# Mutating a minibinder against GrpE

The target is protein GrpE from the Parcubacteria group.

Target sequence: MVQKKKSPKEILAERDKYLAGWQRAQADYVNLQKEMEENRSKYAAYAKQDILEEILPIIDHFEEGLKHIPKDQKKESWITGIEHIKKQLDDFCGRQGLESFGKKGDEFDPEKHEALSQEENDKMEGKVIKVVKKGYIRGEKVIRPAQVVVGSKAKKK

Starting binder: SKSSSIKFLKSFFYSLIAKLLIILVAFEGDPEKLEKVKKLGEKNDPEAFEELMKMFAEVKEELEKEN

The two are predicted to dock like this:
Amino acid sequence: MVQKKKSPKEILAERDKYLAGWQRAQADYVNLQKEMEENRSKYAAYAKQDILEEILPIIDHFEEGLKHIPKDQKKESWITGIEHIKKQLDDFCGRQGLESFGKKGDEFDPEKHEALSQEENDKMEGKVIKVVKKGYIRGEKVIRPAQVVVGSKAKKK
Amino acid sequence: SKSSSIKFLKSFFYSLIAKLLIILVAFEGDPEKLEKVKKLGEKNDPEAFEELMKMFAEVKEELEKEN
Repeated sequence: MVQKKKSPKEILAERDKYLAGWQRAQADYVNLQKEMEENRSKYAAYAKQDILEEILPIIDHFEEGLKHIPKDQKKESWITGIEHIKKQLDDFCGRQGLESFGKKGDEFDPEKHEALSQEENDKMEGKVIKVVKKGYIRGEKVIRPAQVVVGSKAKKK
Repeated sequence: SKSSSIKFLKSFFYSLIAKLLIILVAFEGDPEKLEKVKKLGEKNDPEAFEELMKMFAEVKEELEKEN
């Protein structure tokens, strides 16, 4: 049986897609290098809290990336390495007093939550139905509010 | 394809780790480590990835000792 080879166009398209992804990652890295060189004295003066605030988007991206790993790839050693780094990052942030918050069922609190939308749900009126993005608190200071969907009263027929 | 998607995911996480290390190393104020992290981030290969992971563990421990 003769296996069909990918066409030259299909091979080039896959290469171009792969290259675009790598180019985007490299561009992001280069832009960060530029920013840090330009702000070197500023970063040297940053308090630990400012560092933690800059790490929050990185945590979000780790979590999103981990969700997209195919199940048949989860045993790969590089995936295990990524999960280990994520756990070490979470442990480091926790030791610095950073705690995440925002879970389904929480009472909505405008001091801690940002409501992105509401959905009709009499059982969950005034409560968090869904967490879009976790919030973070350090001691008594909310560093970033949780972005949530809140339940609202169902309309009368 | 599946192979292209996996390579994209590897590059994605590699960039995140390098970005994280640049933030942490810049705070330490060690220009030699910062240059090493920048060069490792540019290589984007398995050996560079393993070295970045090793550096993360070292930097994490140093930051925890400072207080």

All structures, and all verdicts on binding, are computed rather than measured.

## Trial 1: L20K/M53R

L20K/M53R scores far below the starting design, which remains the baseline. Binder L20 rests against target I55, I58 and L89, and binder M53 against target G81 and I85. The variant cannot be placed reliably, probably because these nonpolar patches offer nothing to offset a buried charge.

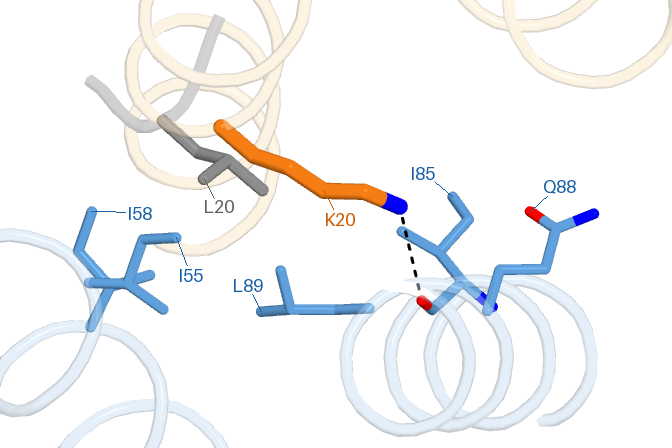
L20K near target I55, I58 and L89, with the old side chain gray, the new one orange and target residues blue. The close-ups each come from a single predicted structure, whose polar contacts are dashed; the text counts only contacts that most of the models share.

## Trial 2: F13Y/K38R

With F13Y/K38R, computed binding goes down sharply. Binder Y13 hydrogen-bonds to the backbone of target F62 and L66 but loses target I69. Position 38 makes no lasting target contact either way, so the likelier cause is a hydroxyl that costs more to bury than its bonds repay.

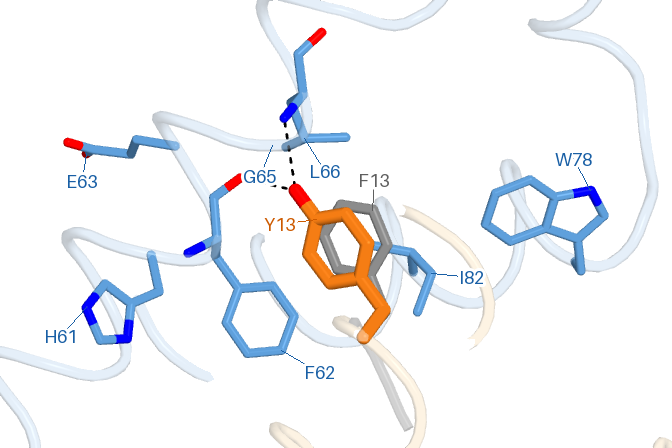
F13Y among target F62, G65, L66 and I82.

## Trial 3: L16S/A26V

L16S/A26V is disfavored by the calculation. Binder S16 keeps target F62 but loses H61, binder V26 reaches target L32, and the pose shifts. A small polar serine may cover the target's rings too poorly, though neither mutation is tested alone.

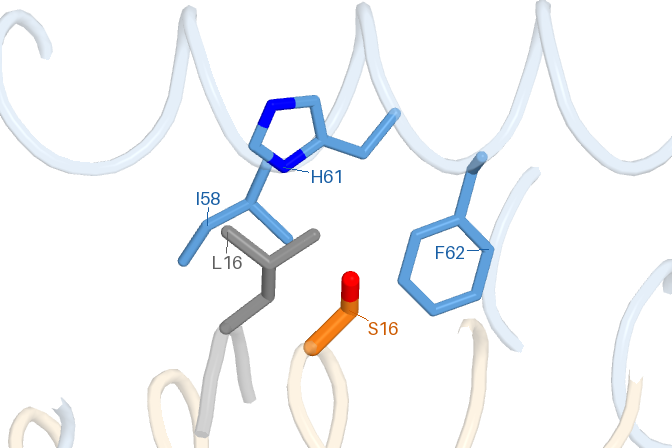
L16S beside target I58, H61 and F62.

## Trial 4: I6A/K10R

I6A/K10R leaves computed binding about unchanged and is not kept. Binder A6 only grazes target Q73, where isoleucine packed, while binder R10 lies against target W78 as lysine did. A new contact between binder F13 and that tryptophan may offset the losses.

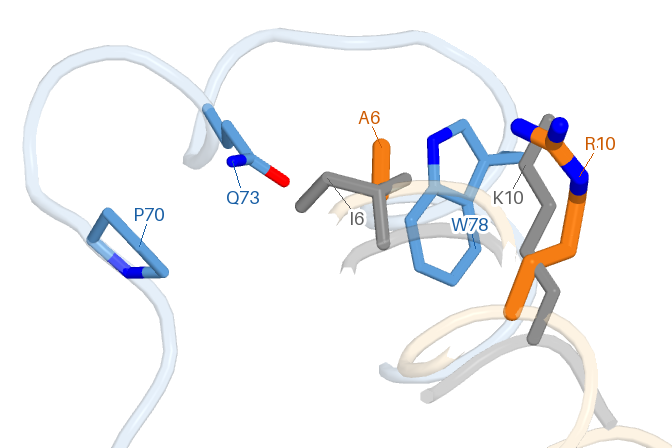
I6A/K10R near target P70, Q73 and W78.

## Trial 5: K10F

K10F is predicted to stabilize the complex and becomes the baseline. Both side chains contact target W78, but an aromatic ring plausibly suits the flat indole better than a flexible, charged chain. The pose shifts, bringing binder F49 onto target W78 too, and binder L9 onto target I69.

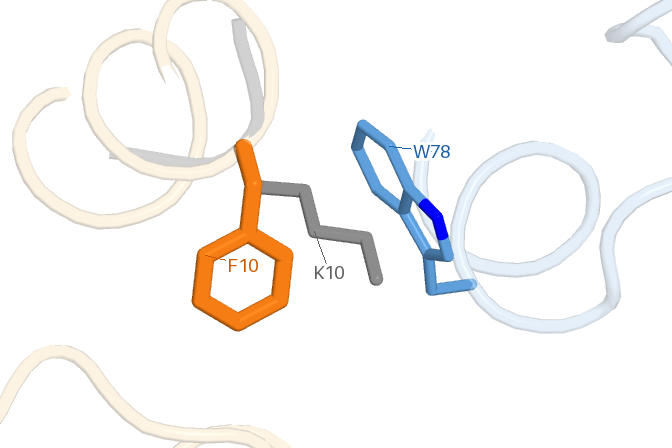
K10F beside target W78.

## Trial 6: F27Y

F27Y scores about level with the baseline, which stands. Either ring sits against target A47 and I51, and the added hydroxyl finds no hydrogen-bond partner on the target.

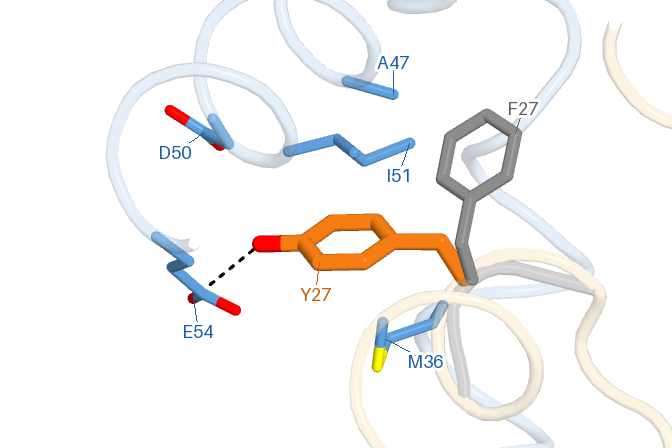
F27Y near target A47 and I51, with the old binder overlaid on the new pose.

## Trial 7: I6E/F27Y

With I6E/F27Y, computed binding goes up, and both mutations are carried forward. Binder E6 gives up packing with target Q73 but hydrogen-bonds to target W78, despite the like charge of target E76 nearby. Position 27 keeps its partners. Since F27Y alone is neutral, I6E probably supplies the gain, by itself or together with the tyrosine.

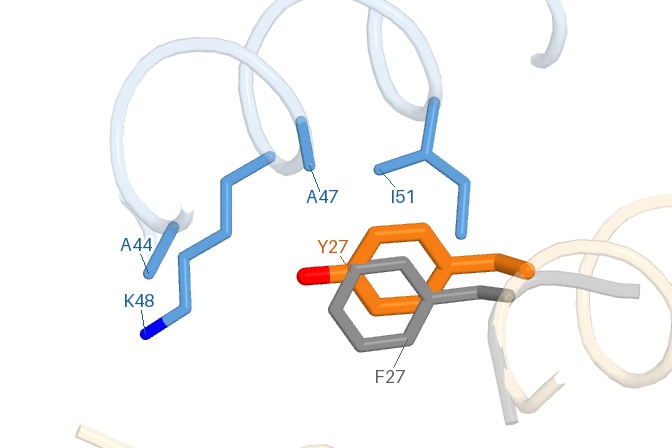
F27Y beside target A47, K48 and I51.

## Trial 8: E6D/F13Q

E6D/F13Q is predicted to destabilize the complex severely, and yields no trustworthy pose. Glutamine probably suits the nonpolar pocket of target F62, G65, L66, I69 and I82 much less than phenylalanine does. The shorter aspartate might also miss the hydrogen bond to target W78.

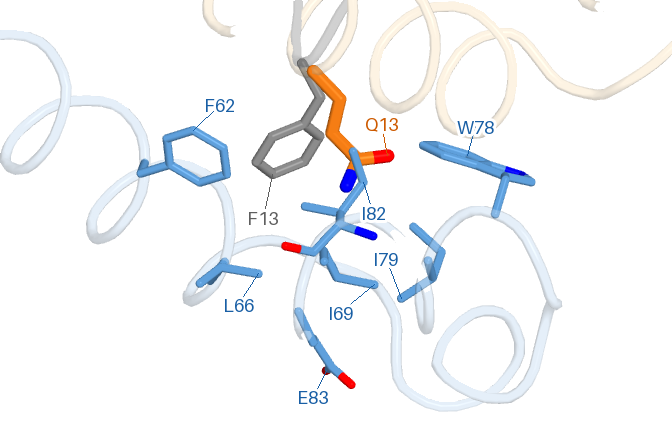
F13Q overlaid on the earlier pose, among target F62, L66, I69 and I82.

## Trial 9: L9K/Y27I

L9K/Y27I scores below the baseline. Binder K9 hydrogen-bonds to target Q73, which leucine only brushed, while binder I27 keeps target I51 but loses A47. Binder F12 also parts from target G65. The lost packing may outweigh the new hydrogen bond.

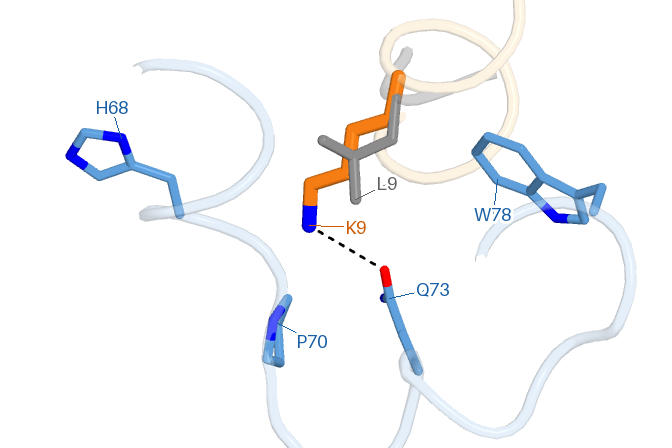
L9K near target P70, Q73 and W78.

## Trial 10: I17L/F49M

I17L/F49M is favored by the calculation, and both mutations join the baseline. Binder L17 eases away from target F62 and I85, while binder M49, on helix 3, retains target W78 and I82. Elsewhere, binder F13 gains target W78 and binder M53 gains target I82, though binder E6 loses its hydrogen bond. The pair may let its neighbors settle better, but neither mutation can be credited separately.

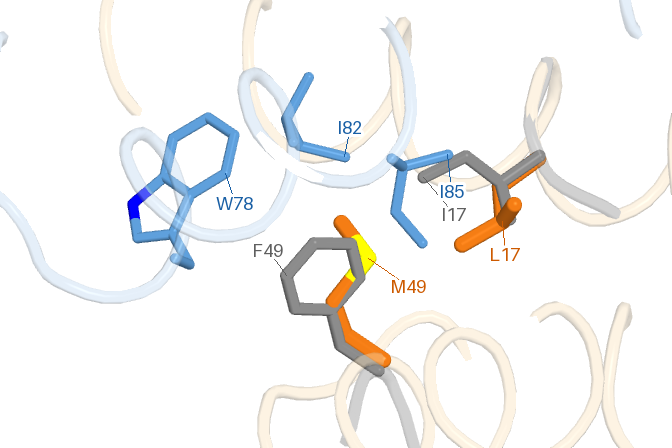
I17L/F49M near target W78, I82 and I85, with the old binder overlaid on the new pose.

## Trial 11: L20K/F56L

L20K/F56L sends computed binding far down, leaving no dependable model of the complex. In the baseline, binder L20 and F56 meet at target L89, with the ring also covering target I85 and Q88. Both variants carrying L20K fare this way, which points to the buried charge, although losing the ring may contribute.

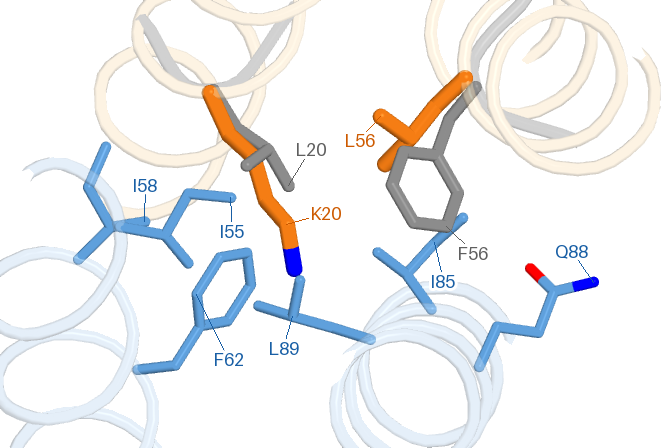
L20K/F56L overlaid on the earlier pose, near target I55, I58, I85 and L89.

## Trial 12: F13L/I22V

F13L/I22V is predicted to destabilize the complex. Binder L13 holds target F62, W78 and I82 but no longer reaches G65, L66 or I69. Position 22 has no stable target contact before or after, so an underfilled pocket is the likely explanation.

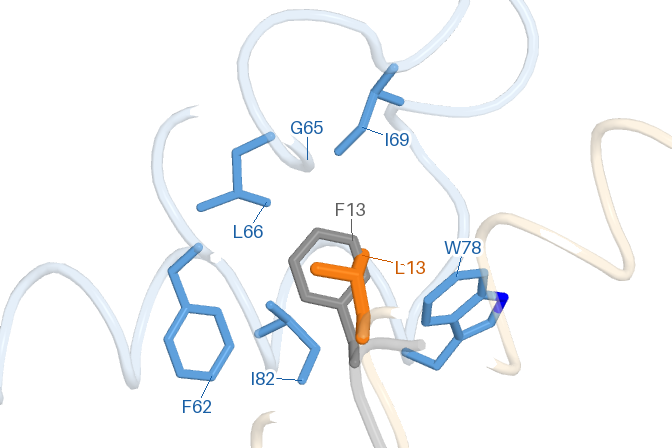
F13L among target F62, L66, I69, W78 and I82.

## Trial 13: L17V/L63P

With L17V/L63P, the design scores below the baseline. Binder V17 restores packing with target F62 and I85, but binder P63 loses the leucine's contact with target F92. Proline lacks a backbone amide hydrogen and may also distort the end of helix 3.

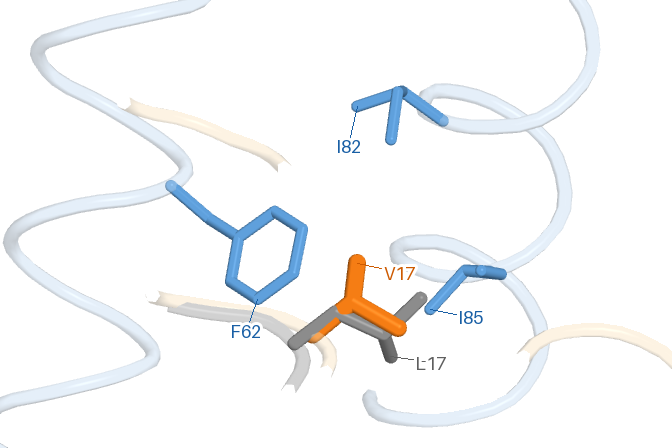
L17V beside target F62, I82 and I85.

## Trial 14: F8A

F8A makes little difference to computed binding and is not kept. Neither side chain engages the target consistently, which suggests this ring is dispensable to the interface.

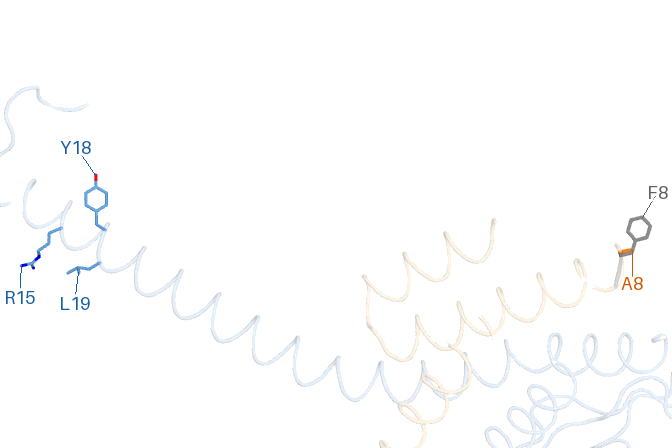
F8A with target R15, Y18 and L19.

## Trial 15: F13L/K19Y

F13L/K19Y is strongly disfavored by the calculation. Binder L13 again loses target G65, L66 and I69. Binder Y19 keeps target I58 and adds packing with target L32 and M36 and a hydrogen bond to target N39, while binder K60 and E64 leave target F92. The contacts do not clearly explain why the drop exceeds that of trial 12.

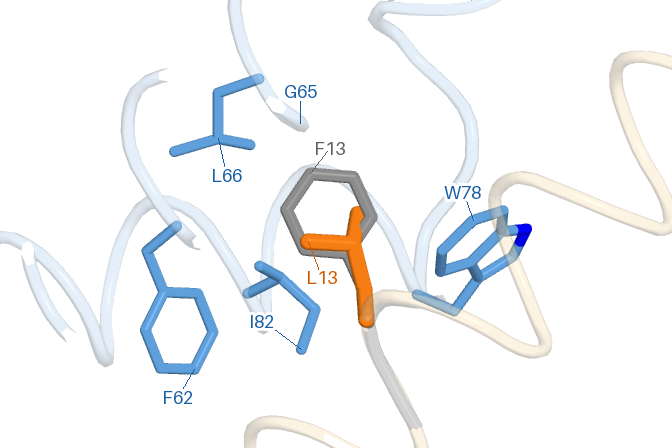
F13L near target F62, L66, W78 and I82, with the old binder overlaid on the new pose.

## Trial 16: L9Y/Y27W

L9Y/Y27W roughly ties with the baseline, which stays. Binder Y9 spreads from target I69 to H68 and P70, hydrogen-bonding to the histidine's backbone. Binder W27 adds target F92 and Q96, while binder I23 loses target I51. Why the broader contact brings no predicted gain is unclear.

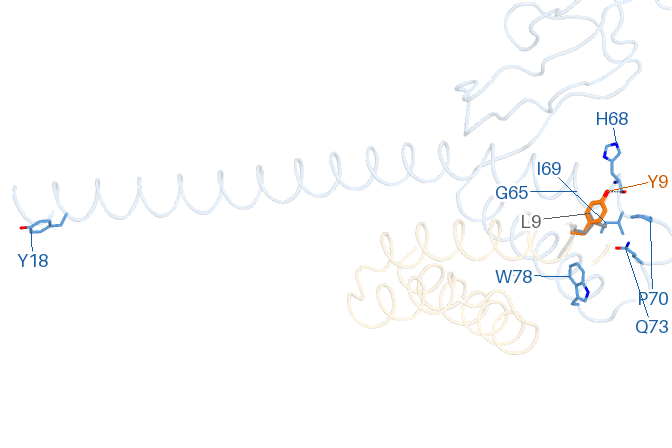
L9Y beside target H68, I69 and P70.

## Final design: I6E/K10F/I17L/F27Y/F49M

The best design is that of trial 10, which includes the mutations from trials 5 and 7. It scores far above the start, with a confidently predicted interface.

Final binder: SKSSSEKFLFSFFYSLLAKLLIILVAYEGDPEKLEKVKKLGEKNDPEAMEELMKMFAEVKEELEKEN

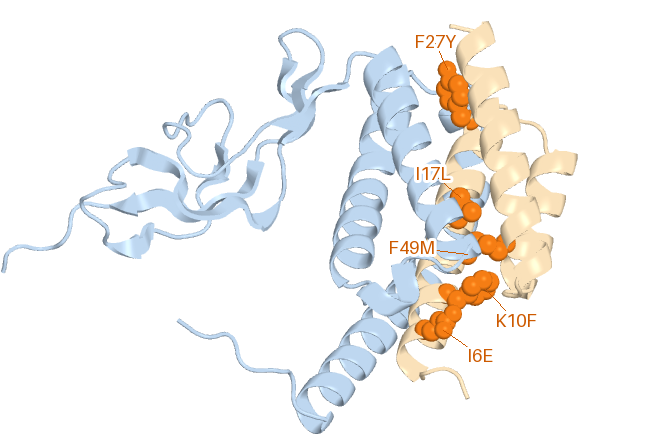
The final complex, with the target pale blue, the binder pale orange and the mutated side chains as orange spheres.

## What GrpE wants from a binder

The predictions favor a largely nonpolar face built from binder helices 1 and 3. On helix 1, position 13 prefers phenylalanine in the pocket between target F62, L66, I69, W78 and I82, and leucines at 16 and 20 cover target H61, F62, I55, I58 and L89. On helix 3, M49, M53, F56 and L63 follow the target helix from W78 to F92, while binder K60 and E64 form salt bridges with target D91 and R95, respectively.

Every predicted gain involves changes around target W78: phenylalanine at binder position 10, the only gain shown in isolation, probably glutamate at 6, and the L17/M49 pair. Binder position 8 tolerates alanine, and 27 accepts different aromatic rings.

The calculation disfavors variants with positive charge at binder positions 20 or 53, tyrosine, glutamine or leucine at 13, serine at 16, or proline at 63. Each comes with a second mutation, so these warnings are inferences, best supported at 13 and 20. Preserving the nonpolar core appears to matter more than adding contacts at its edges.